The target is an AsnC family transcriptional regulator: MGVSVIAPKEPRRSRPAADETSAAPYAAFDPIDRQILDLLQTDGRIKLSELGRRVRLSPAAVTERVRRLEESGAVTGYGARVSPARLGYGLQAFIRVNPHGGHTLKHPRTLELTARPEVLEVHHVVGQDCWILKVAVTDTVHLEEILEQTSALGRTTTSIVLSTPVEGKPLLPPDRKRP

The starting antibody Fv, numbered sequentially along its heavy (H:) and light (L:) chains: VH: EVQLQESGPSLVKPSQTLSLTCSVTGDSVKSNIWSWIRKFPGNKLEYMGYIDHKGETFYHPSLKSRISITRDTSKNQHYLQLSSVTTEDTATYYCANFAQTYWGEGTLVTVSA VL: DIVLTQSPATLSVTPGDSVSLSCRASQSIKDQLHWYQQKSHESPRLLIKYANKLLSGIPSRFSGSGSGTDFTLSINSVETEDFGMYFCQQAYTQNMTFGGGTKLEIK

Modelled complex:
């Protein structure tokens, strides 16, 4: 596993936030942008000088490209990847929630749940079970604590992760130019 | 153990901006939701608002035109700014986690000419 | 705003007495009510969440009850360390308002 660059203090907030709509011109990435995106996702600690050598740009040119990718929102941040097991989290689970009427993702009881450090991701999805939480816990007793709190928000269905055969693959823009 | 500590000036003049810092140890500012609460003379508490782990905020409606809650994840701090203060903003200001299980010690801010 | 009315404003008791503190909401908040204690020169301390869920480390003489609009904090056999202010807070909306408080003082 590669080691990612330490994330910036706060993501730079552009005005307006890029890609808030689905109307962004996704085909605007040229082959150099695609190569930069691949290299950054493979090694987030790559030096800008080395990145420039690999994509055949001067240090100034590659710095400007990376800045543009960051400001546009194509690169949203940098961070280390960790092993939950090595940190003492022996289980991961996905919890699907069918919320009771009146509970939203902004409701204080929901926010109290999602503020827990064990709740790694919260997804709002289509369907009756319209929230999916990814959690990491130490053991089944710890999982039960999360489930008790979650069940106050709605009906839950829990899937304990047995293994994760694929994760963390680089994602590149679809090839929409030059068939 | 999570610990929170408020800091900032104890005296602010009317019409100025009150600025406070909450320093957090034992938890990451980026990974939680953080609140500001104040207690007026006469023992009245007011929930002022919060900043979440995406940096998005909620503010008490009566404060929305004057309040700003921000954070600096590299310093592990979050901040309260309240503009155009009056003597009615004299209070003890607390920071807390969203679940309100950890509170700072509080800092008295007096707004006086 | 959801208004929480606490009564009485002051309750004077002798250690060993059992007491009940009232919090009434201006509309139904289901079970979304928390209780805090604040002693002189201290920060608020969360006692009870969601009307009746006692936090770890809080003495079992404290209990909460109620739902909808009427809520009660009960202290069975008040101890000298229990004197101070008690506040309720609703967490039904993002605008999480507090009650005006009840002062529990020694008679």
């Amino acid at each position: 596993m590669g080691v990612s660059v330490i994330a910036p203090k706060e993501p730079r907030r552009s005005r307006p936030a890029a890609d808030e709509t689905s109307a962004a011109p996704y085909a605007a990435f040229d082959p150099i942008d695609r190569q930069i995106l691949d290299l950054l996702q493979t090694d987030g600690r790559i030096k800008l000088s080395e990145l420039g050598r690999r994509v055949r740009l001067s240090p100034a040119a590659v710095t400007e490209r990376v800045r543009r990718l960051e400001e546009s929102g194509a690169v949203t941040g940098y961070g280390a990847r960790v092993s939950p097991a090595r940190l003492g989290y022996g289980l991961q689970a996905f919890i699907r929630v069918n919320p009771h009427g009146g509970h939203t993702l902004k409701h204080p009881r929901t926010l109290e749940l999602t503020a827990r450090p064990e709740v790694l991701e919260v997804h709002h999805v289509v369907g009756q079970d319209c929230w999916i939480l990814k959690v990491a816990v130490t053991d089944t007793v710890h999982l039960e604590e999360i489930l008790e709190q979650t069940s106050a928000l709605g009906r839950t269905t829990t899937s304990i992760v047995l293994s994760t055969p694929v994760e963390g693959k680089p994602l590149l823009p679809p090839d929409r130019k030059r068939p | 153990e999570v610990q929170l500590q408020e800091s900032g000036p104890s005296l602010v003049k009317p019409s100025q901006t009150l600025s406070l810092t909450c320093s957090v140890t034992g938890d990451s500012v980026k990974s939680n939701i953080w609140s500001w609460i104040r207690k007026f003379p006469g023992n009245k508490l007011e929930y002022m608002g919060y900043i979440d782990h995406k940096g998005e905020t909620f503010y008490h409606p009566s404060l929305k035109s004057r309040i700003s809650i921000t954070r600096d994840t590299s310093k592990n701090q979050h901040y309260l700014q309240l503009s155009s203060v009056t003597t009615e903003d004299t209070a003890t200001y607390y920071c807390a986690n969203f679940a309100q299980t950890y509170w700072g010690e509080g800092t008295l801010v007096t707004v006086s000419a | 705003d959801i208004v929480l009315t606490q009564s009485p404003a002051t309750l004077s008791v002798t250690p060993g007495d059992s007491v009940s503190l009232s919090c009434r909401a201006s509309q139904s908040i289901k079970d979304q009510l928390h209780w805090y204690q604040q002693k002189s020169h201290e920060s608020p301390r969360l006692l009870i969440k969601y009307a009746n869920k006692l936090l770890s480390g809080i003495p079992s003489r404290f209990s909460g009850s109620g739902s909808g609009t009427d809520f009660t904090l009960s202290i069975n056999s008040v101890e000298t360390e229990d004197f101070g202010m008690y506040f309720c807070q609703q967490a039904y909306t993002q605008n999480m308002t507090f009650g005006g408080g009840t002062k529990l003082e020694i008679k």

The structures here are computed rather than measured, so every effect on binding is a prediction.

## Variant 1: H:Tyr50

Bearing leucine in place of H:Tyr50, the binder is predicted to bind less strongly. The tyrosine rests against target Leu111, which the smaller leucine only grazes. The pose shifts: L:Gln94 gains a hydrogen bond to the backbone of target Lys106, while H:Ala99 loses its packing against target Glu112. The starting design remains the parent, which changes only when a variant beats it.

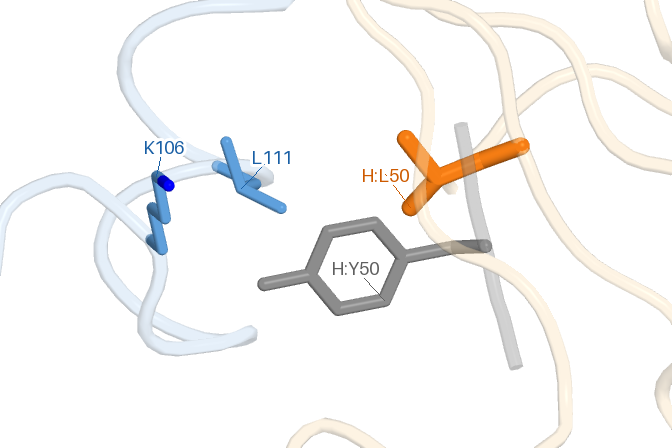
Leucine (orange) in place of H:Tyr50 (gray), with target Lys106 and Leu111 (blue). Only one of the repeated predictions is pictured each time, with dashes for its possible hydrogen bonds; some don't hold up in repeat predictions, and the text doesn't count them.

## Variant 2: H:Tyr50 again

With valine in place of H:Tyr50, predicted binding drops sharply. Valine makes no lasting target contact, and the pose shifts, again giving L:Gln94 that hydrogen bond. Shortening this side chain seems to put Leu111 progressively out of reach.

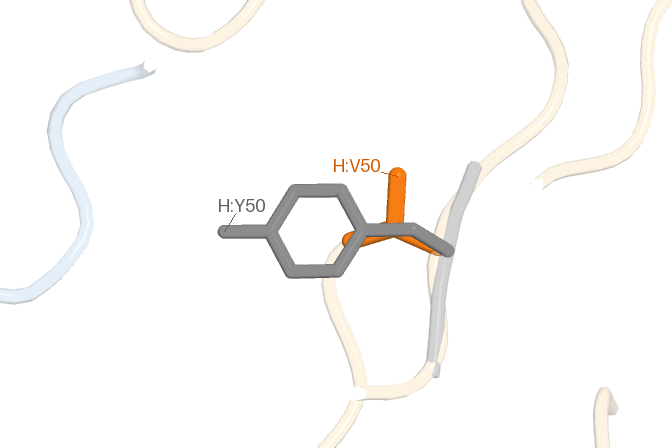
Valine in place of H:Tyr50, with the parent laid onto the new pose and no target residue close enough to draw.

## Variant 3: L:Tyr50

Leucine in place of L:Tyr50 falls far behind the parent in the prediction. This tyrosine lies against target Arg109 and Glu112 and hydrogen-bonds to the glutamate. Leucine offers neither a flat ring nor a hydroxyl, and the variant cannot be placed reliably on the target.

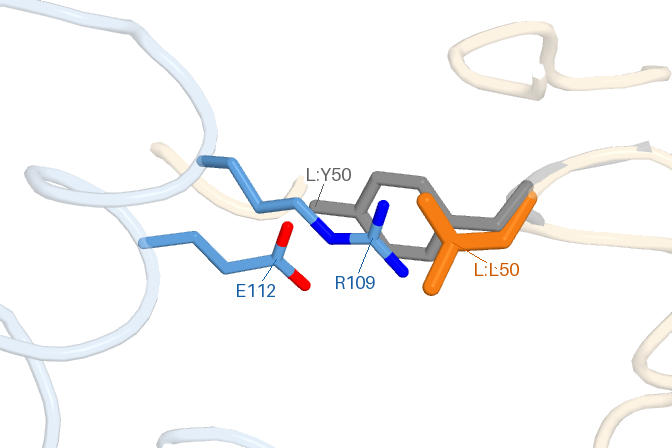
Leucine in place of L:Tyr50, overlaid on the parent's pose beside target Arg109 and Glu112.

## Variant 4: L:Tyr50 again

According to the prediction, phenylalanine in place of L:Tyr50 makes the binder much worse at holding the target. No dependable pose emerges, although only the hydroxyl is gone. That suggests the hydrogen bond to target Glu112 matters.

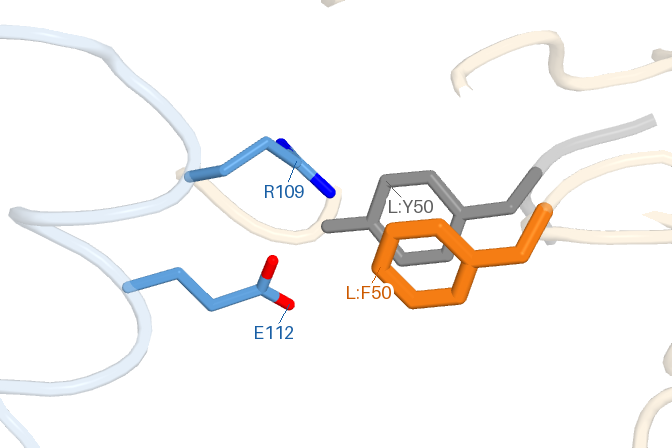
Phenylalanine in place of L:Tyr50, with target Arg109 and Glu112.

## Variant 5: Heavy-chain loops and L:Asp31

Bearing proline in place of H:Lys30, asparagine in place of H:His53, alanine in place of H:Gly55 and tyrosine in place of L:Asp31, the binder is expected to bind far less strongly. Its pose is uncertain. Tyrosine cannot keep the aspartate's salt bridge to target Arg109, and the histidine's hydrogen bond to the backbone of target Thr114 is at risk, but neither effect is isolated.

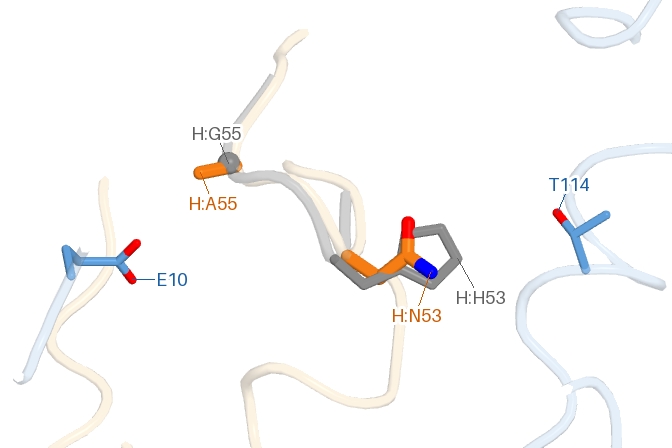
Asparagine in place of H:His53 and alanine in place of H:Gly55, overlaid on the parent's pose with target Glu10 and Thr114.

## Variant 6: L:Asp31

With glutamine in place of L:Asp31, computed binding falls steeply, leaving no trustworthy pose. Glutamine is polar but longer and uncharged, so losing the salt bridge to target Arg109 is the likely cause.

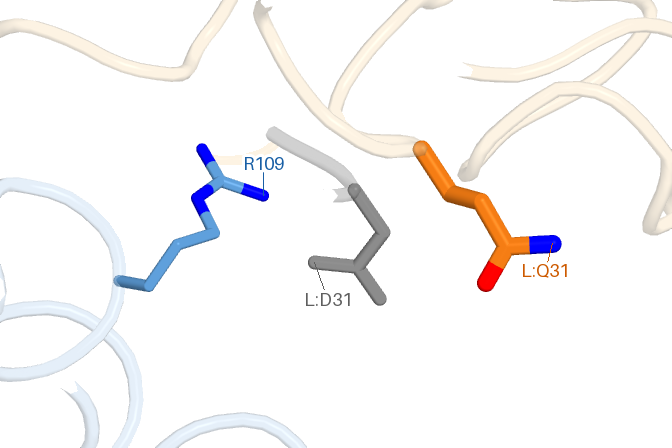
Glutamine in place of L:Asp31, with target Arg109.

## Variant 7: Across both chains

Arginine in place of H:Ile33, glutamine in place of H:His53, lysine in place of L:Tyr50 and tryptophan in place of L:Met96 together are predicted to underperform the parent badly. In the parent, the isoleucine covers target Leu111 and Ala115, and the methionine meets target Pro108. Charge or bulk may suit these nonpolar contacts poorly, and the tyrosine's hydroxyl goes too. With the pose unresolved, these remain guesses.

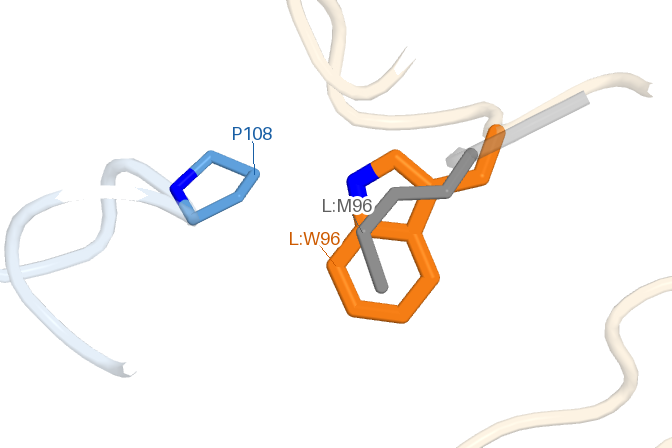
Tryptophan in place of L:Met96, overlaid on the parent's pose with target Pro108.

## Variant 8: H:Ser31 and both CDR3 loops

The prediction is that lysine in place of H:Ser31, glycine in place of H:Ala99 and phenylalanine in place of both L:Tyr92 and L:Thr93 greatly weaken the binder's hold. Glycine removes the methyl group at a contact with target Glu112, and the phenylalanines might disturb the backbone hydrogen bond between L:Tyr92 and target His107. There is no reliable pose to check either idea.

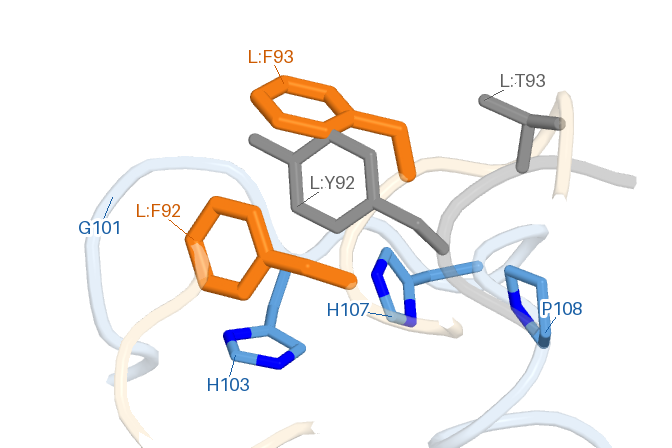
Phenylalanine in place of L:Tyr92 and L:Thr93, with target Gly101, His103, His107 and Pro108.

## Variant 9: H:Phe98 and CDR-L3

Carrying leucine in place of H:Phe98, asparagine in place of L:Tyr92, isoleucine in place of L:Thr93 and tyrosine in place of L:Gln94, the binder has far weaker predicted binding and no settled pose. The phenylalanine spans target Pro108, Leu111 and Glu112, a patch leucine may not cover. Replacing the glutamine that leans on target Lys106 could also contribute.

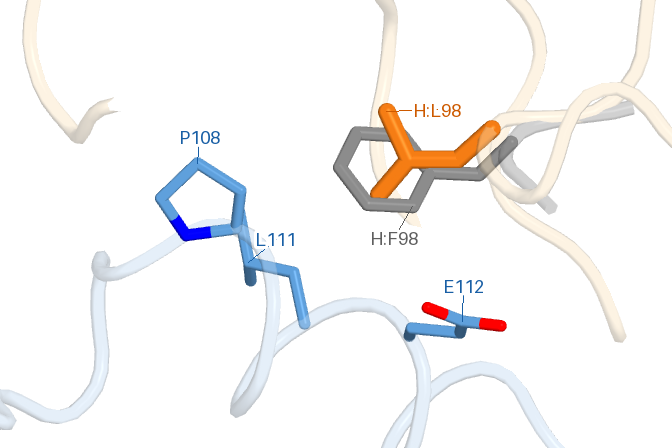
Leucine in place of H:Phe98, overlaid on the parent's pose with target Pro108, Leu111 and Glu112.

## Variant 10: Back to L:Tyr50

With arginine in place of L:Tyr50, modeled binding goes down sharply, and the pose is uncertain. Arginine could in principle pair with target Glu112, but it gives up the ring and brings positive charge near target Arg109. The site appears to want ring and hydroxyl together.

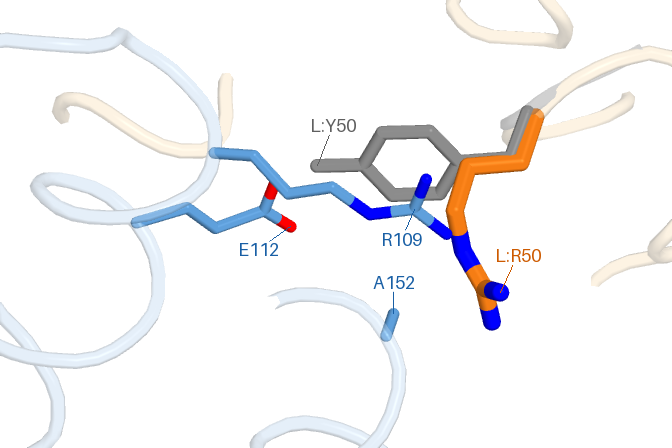
Arginine in place of L:Tyr50, overlaid on the parent's pose with target Arg109, Glu112 and Ala152.

## Variant 11: H:Glu56 and the light-chain loops

Isoleucine in place of H:Glu56, tyrosine in place of L:Asp31, tryptophan in place of L:Tyr50 and valine in place of L:Ala91 put the variant far below the parent in the prediction. No convincing pose emerges. The set removes the acids that pair with target Lys106 and Arg109, along with the hydroxyl that meets Glu112, so several losses may add up.

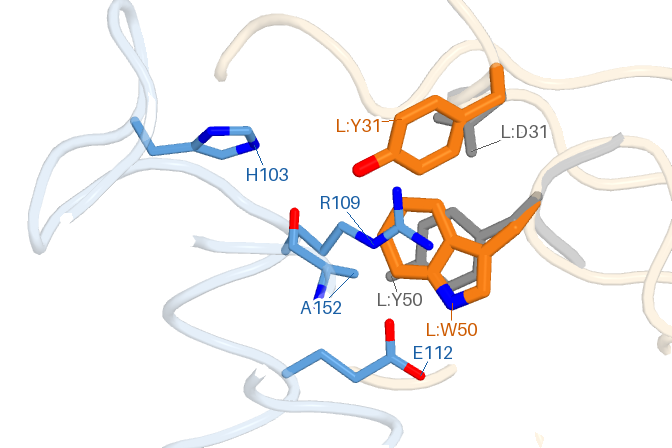
Tryptophan in place of L:Tyr50 and tyrosine in place of L:Asp31, overlaid on the parent's pose with target His103, Arg109, Glu112 and Ala152.

## Variant 12: Heavy-chain aromatics and L:Thr93

According to the prediction, tryptophan in place of both H:Tyr50 and H:Phe98, with leucine in place of both H:His53 and L:Thr93, makes the binder far worse at holding the target. Both original six-membered rings touch target Leu111, so enlarging them may crowd it. Leucine's side chain also cannot hydrogen-bond to target Thr114. The pose is too uncertain to confirm either explanation.

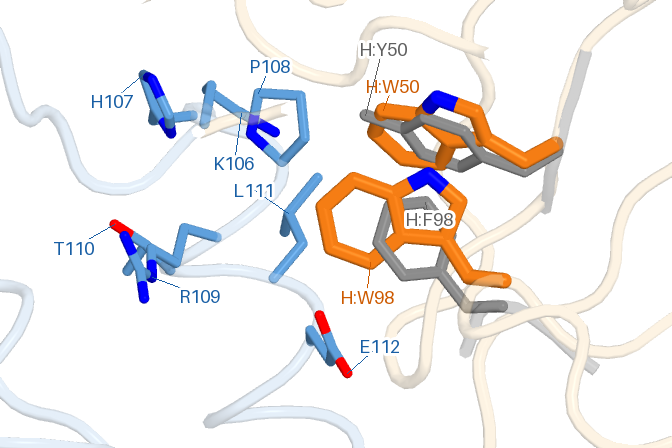
Tryptophan in place of H:Phe98 and H:Tyr50, overlaid on the parent's pose with target residues Lys106 through Glu112.

## Variant 13: L:Gln32

Bearing asparagine in place of L:Gln32, the binder is predicted to bind more strongly. The amide now sits on a side chain one carbon shorter. Both residues only brush target His107 and Arg109, so the contacts do not explain the gain. This variant becomes the parent.

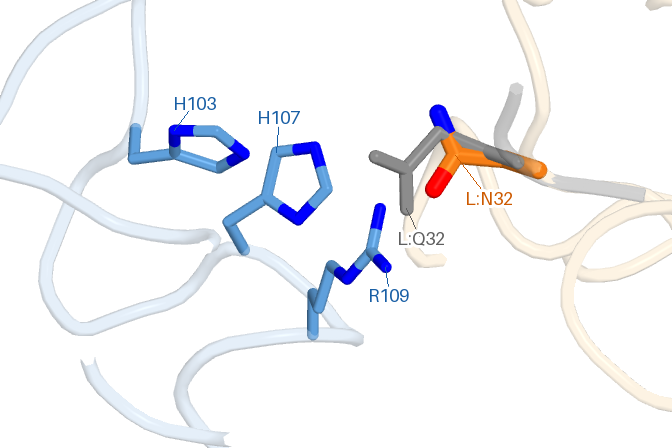
Asparagine in place of L:Gln32, with target His103, His107 and Arg109.

## Variant 14: CDR1 and CDR2 of both chains

With tyrosine in place of H:Ser31, leucine in place of H:Tyr50, methionine in place of L:Asn32 and arginine in place of L:Lys53, predicted binding plunges and no clear pose remains. The leucine was already unfavorable alone, with less contact to target Leu111. The other positions touch the target only lightly in the parent, and their share is unknown.

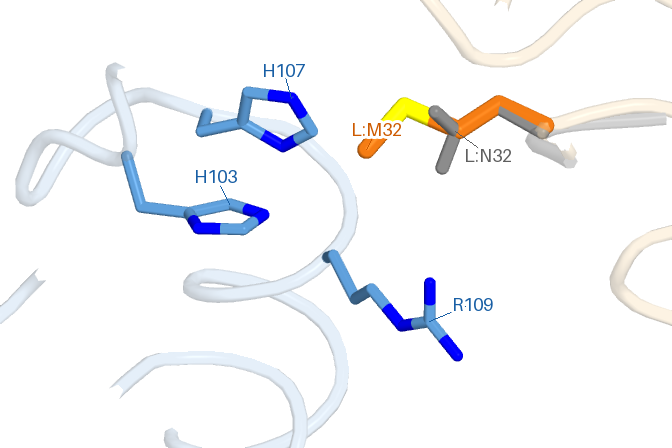
Methionine in place of L:Asn32, overlaid on the parent's pose with target His103, His107 and Arg109.

## Variant 15: H:His53

Glutamine in place of H:His53 is predicted to outperform the parent. The histidine hydrogen-bonds to the backbone of target Thr114 in the starting design, but only skims that residue in the current parent. Glutamine restores the bond, perhaps because its flexible amide reaches the backbone more easily. The substitution is carried forward.

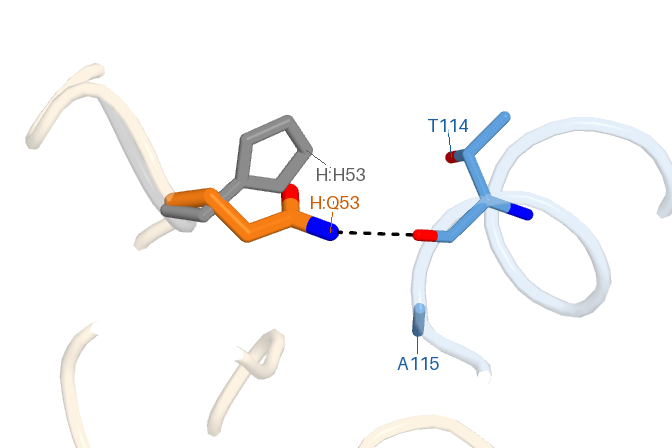
Glutamine in place of H:His53, with target Thr114 and Ala115.

## Variant 16: Heavy-chain loops and CDR-L3

In the prediction, glycine in place of H:Asn32, alanine in place of H:Gly55, valine in place of L:Ala91 and glutamate in place of L:Tyr92 make the binder better at holding the target. Where the parent's tyrosine only grazes target His107 and Pro108, glutamate makes both backbone and side-chain hydrogen bonds to His107. L:Asn32 also gains one to target Arg109.

The glycine and valine keep their predecessors' faint contacts, and the alanine has no lasting one. A carboxylate is a natural partner for histidine, but the gain belongs to the whole set, which passes into the new parent.

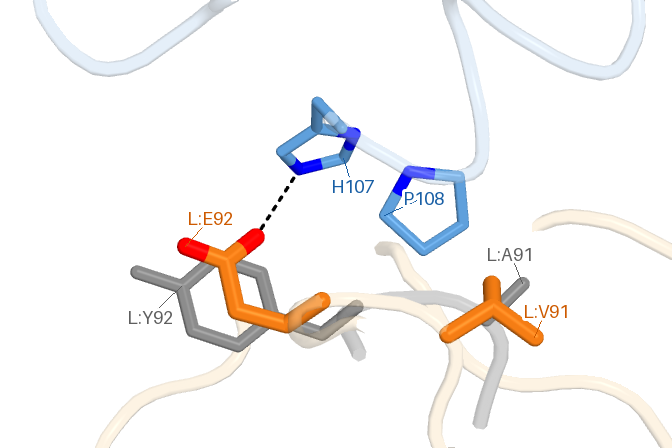
Glutamate in place of L:Tyr92 and valine in place of L:Ala91, with target His107 and Pro108.

## Variant 17: CDR-H2 and CDR-L3

Bearing histidine in place of H:Gln53, glycine in place of H:Ala55, alanine in place of L:Val91 and tyrosine in place of L:Glu92, the binder is expected to bind far less strongly. These reversions lose the hydrogen bonds to target Thr114 and His107. L:Asn32 also loses its bond to target Arg109, and L:Gln94 and L:Met96 no longer sit snugly against target Lys106 and Pro108. This suggests that neighboring contacts support one another. The parent stays.

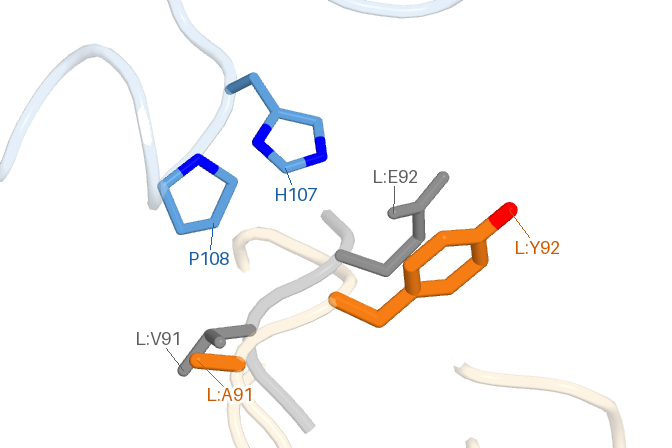
Tyrosine in place of L:Glu92 and alanine in place of L:Val91, with target His107 and Pro108.

## What this target wants

The best design is variant 16: VH: EVQLQESGPSLVKPSQTLSLTCSVTGDSVKSGIWSWIRKFPGNKLEYMGYIDQKAETFYHPSLKSRISITRDTSKNQHYLQLSSVTTEDTATYYCANFAQTYWGEGTLVTVSA VL: DIVLTQSPATLSVTPGDSVSLSCRASQSIKDNLHWYQQKSHESPRLLIKYANKLLSGIPSRFSGSGSGTDFTLSINSVETEDFGMYFCQQVETQNMTFGGGTKLEIK

It differs from the start by H:Gly32, H:Gln53, H:Ala55, L:Asn32, L:Val91 and L:Glu92. Its predicted binding is far better, and its interface is modeled with confidence.

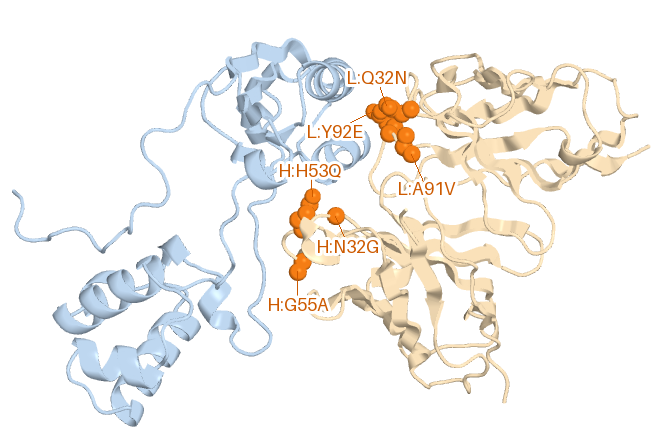
The whole final complex, with the target in pale blue, the binder in pale orange and side chains that differ from the start as orange spheres.

The predictions favor a nonpolar center against the target helix bearing Pro108, Leu111 and Ala115. Aromatic rings at H:Tyr50 and H:Phe98 supply it, flanked by H:Ile33, L:Met96 and the small H:Ala99.

Around that center, they favor matched polar partners. The acids H:Asp52 and H:Glu56 pair with target Lys106, while L:Asp31 and the short amide of L:Asn32 hold target Arg109. Target Glu112 meets the positive L:Lys49 and the hydroxyl of L:Tyr50. H:Gln53 hydrogen-bonds to the backbone of target Thr114, and L:Glu92 to target His107.

The clearest things to avoid are shrinking H:Tyr50 to an aliphatic residue, replacing L:Tyr50 even with phenylalanine, and trading the charge of L:Asp31 for a neutral amide. Extra bulk or charge in the nonpolar center also looks unfavorable, though that evidence comes only from combined substitutions.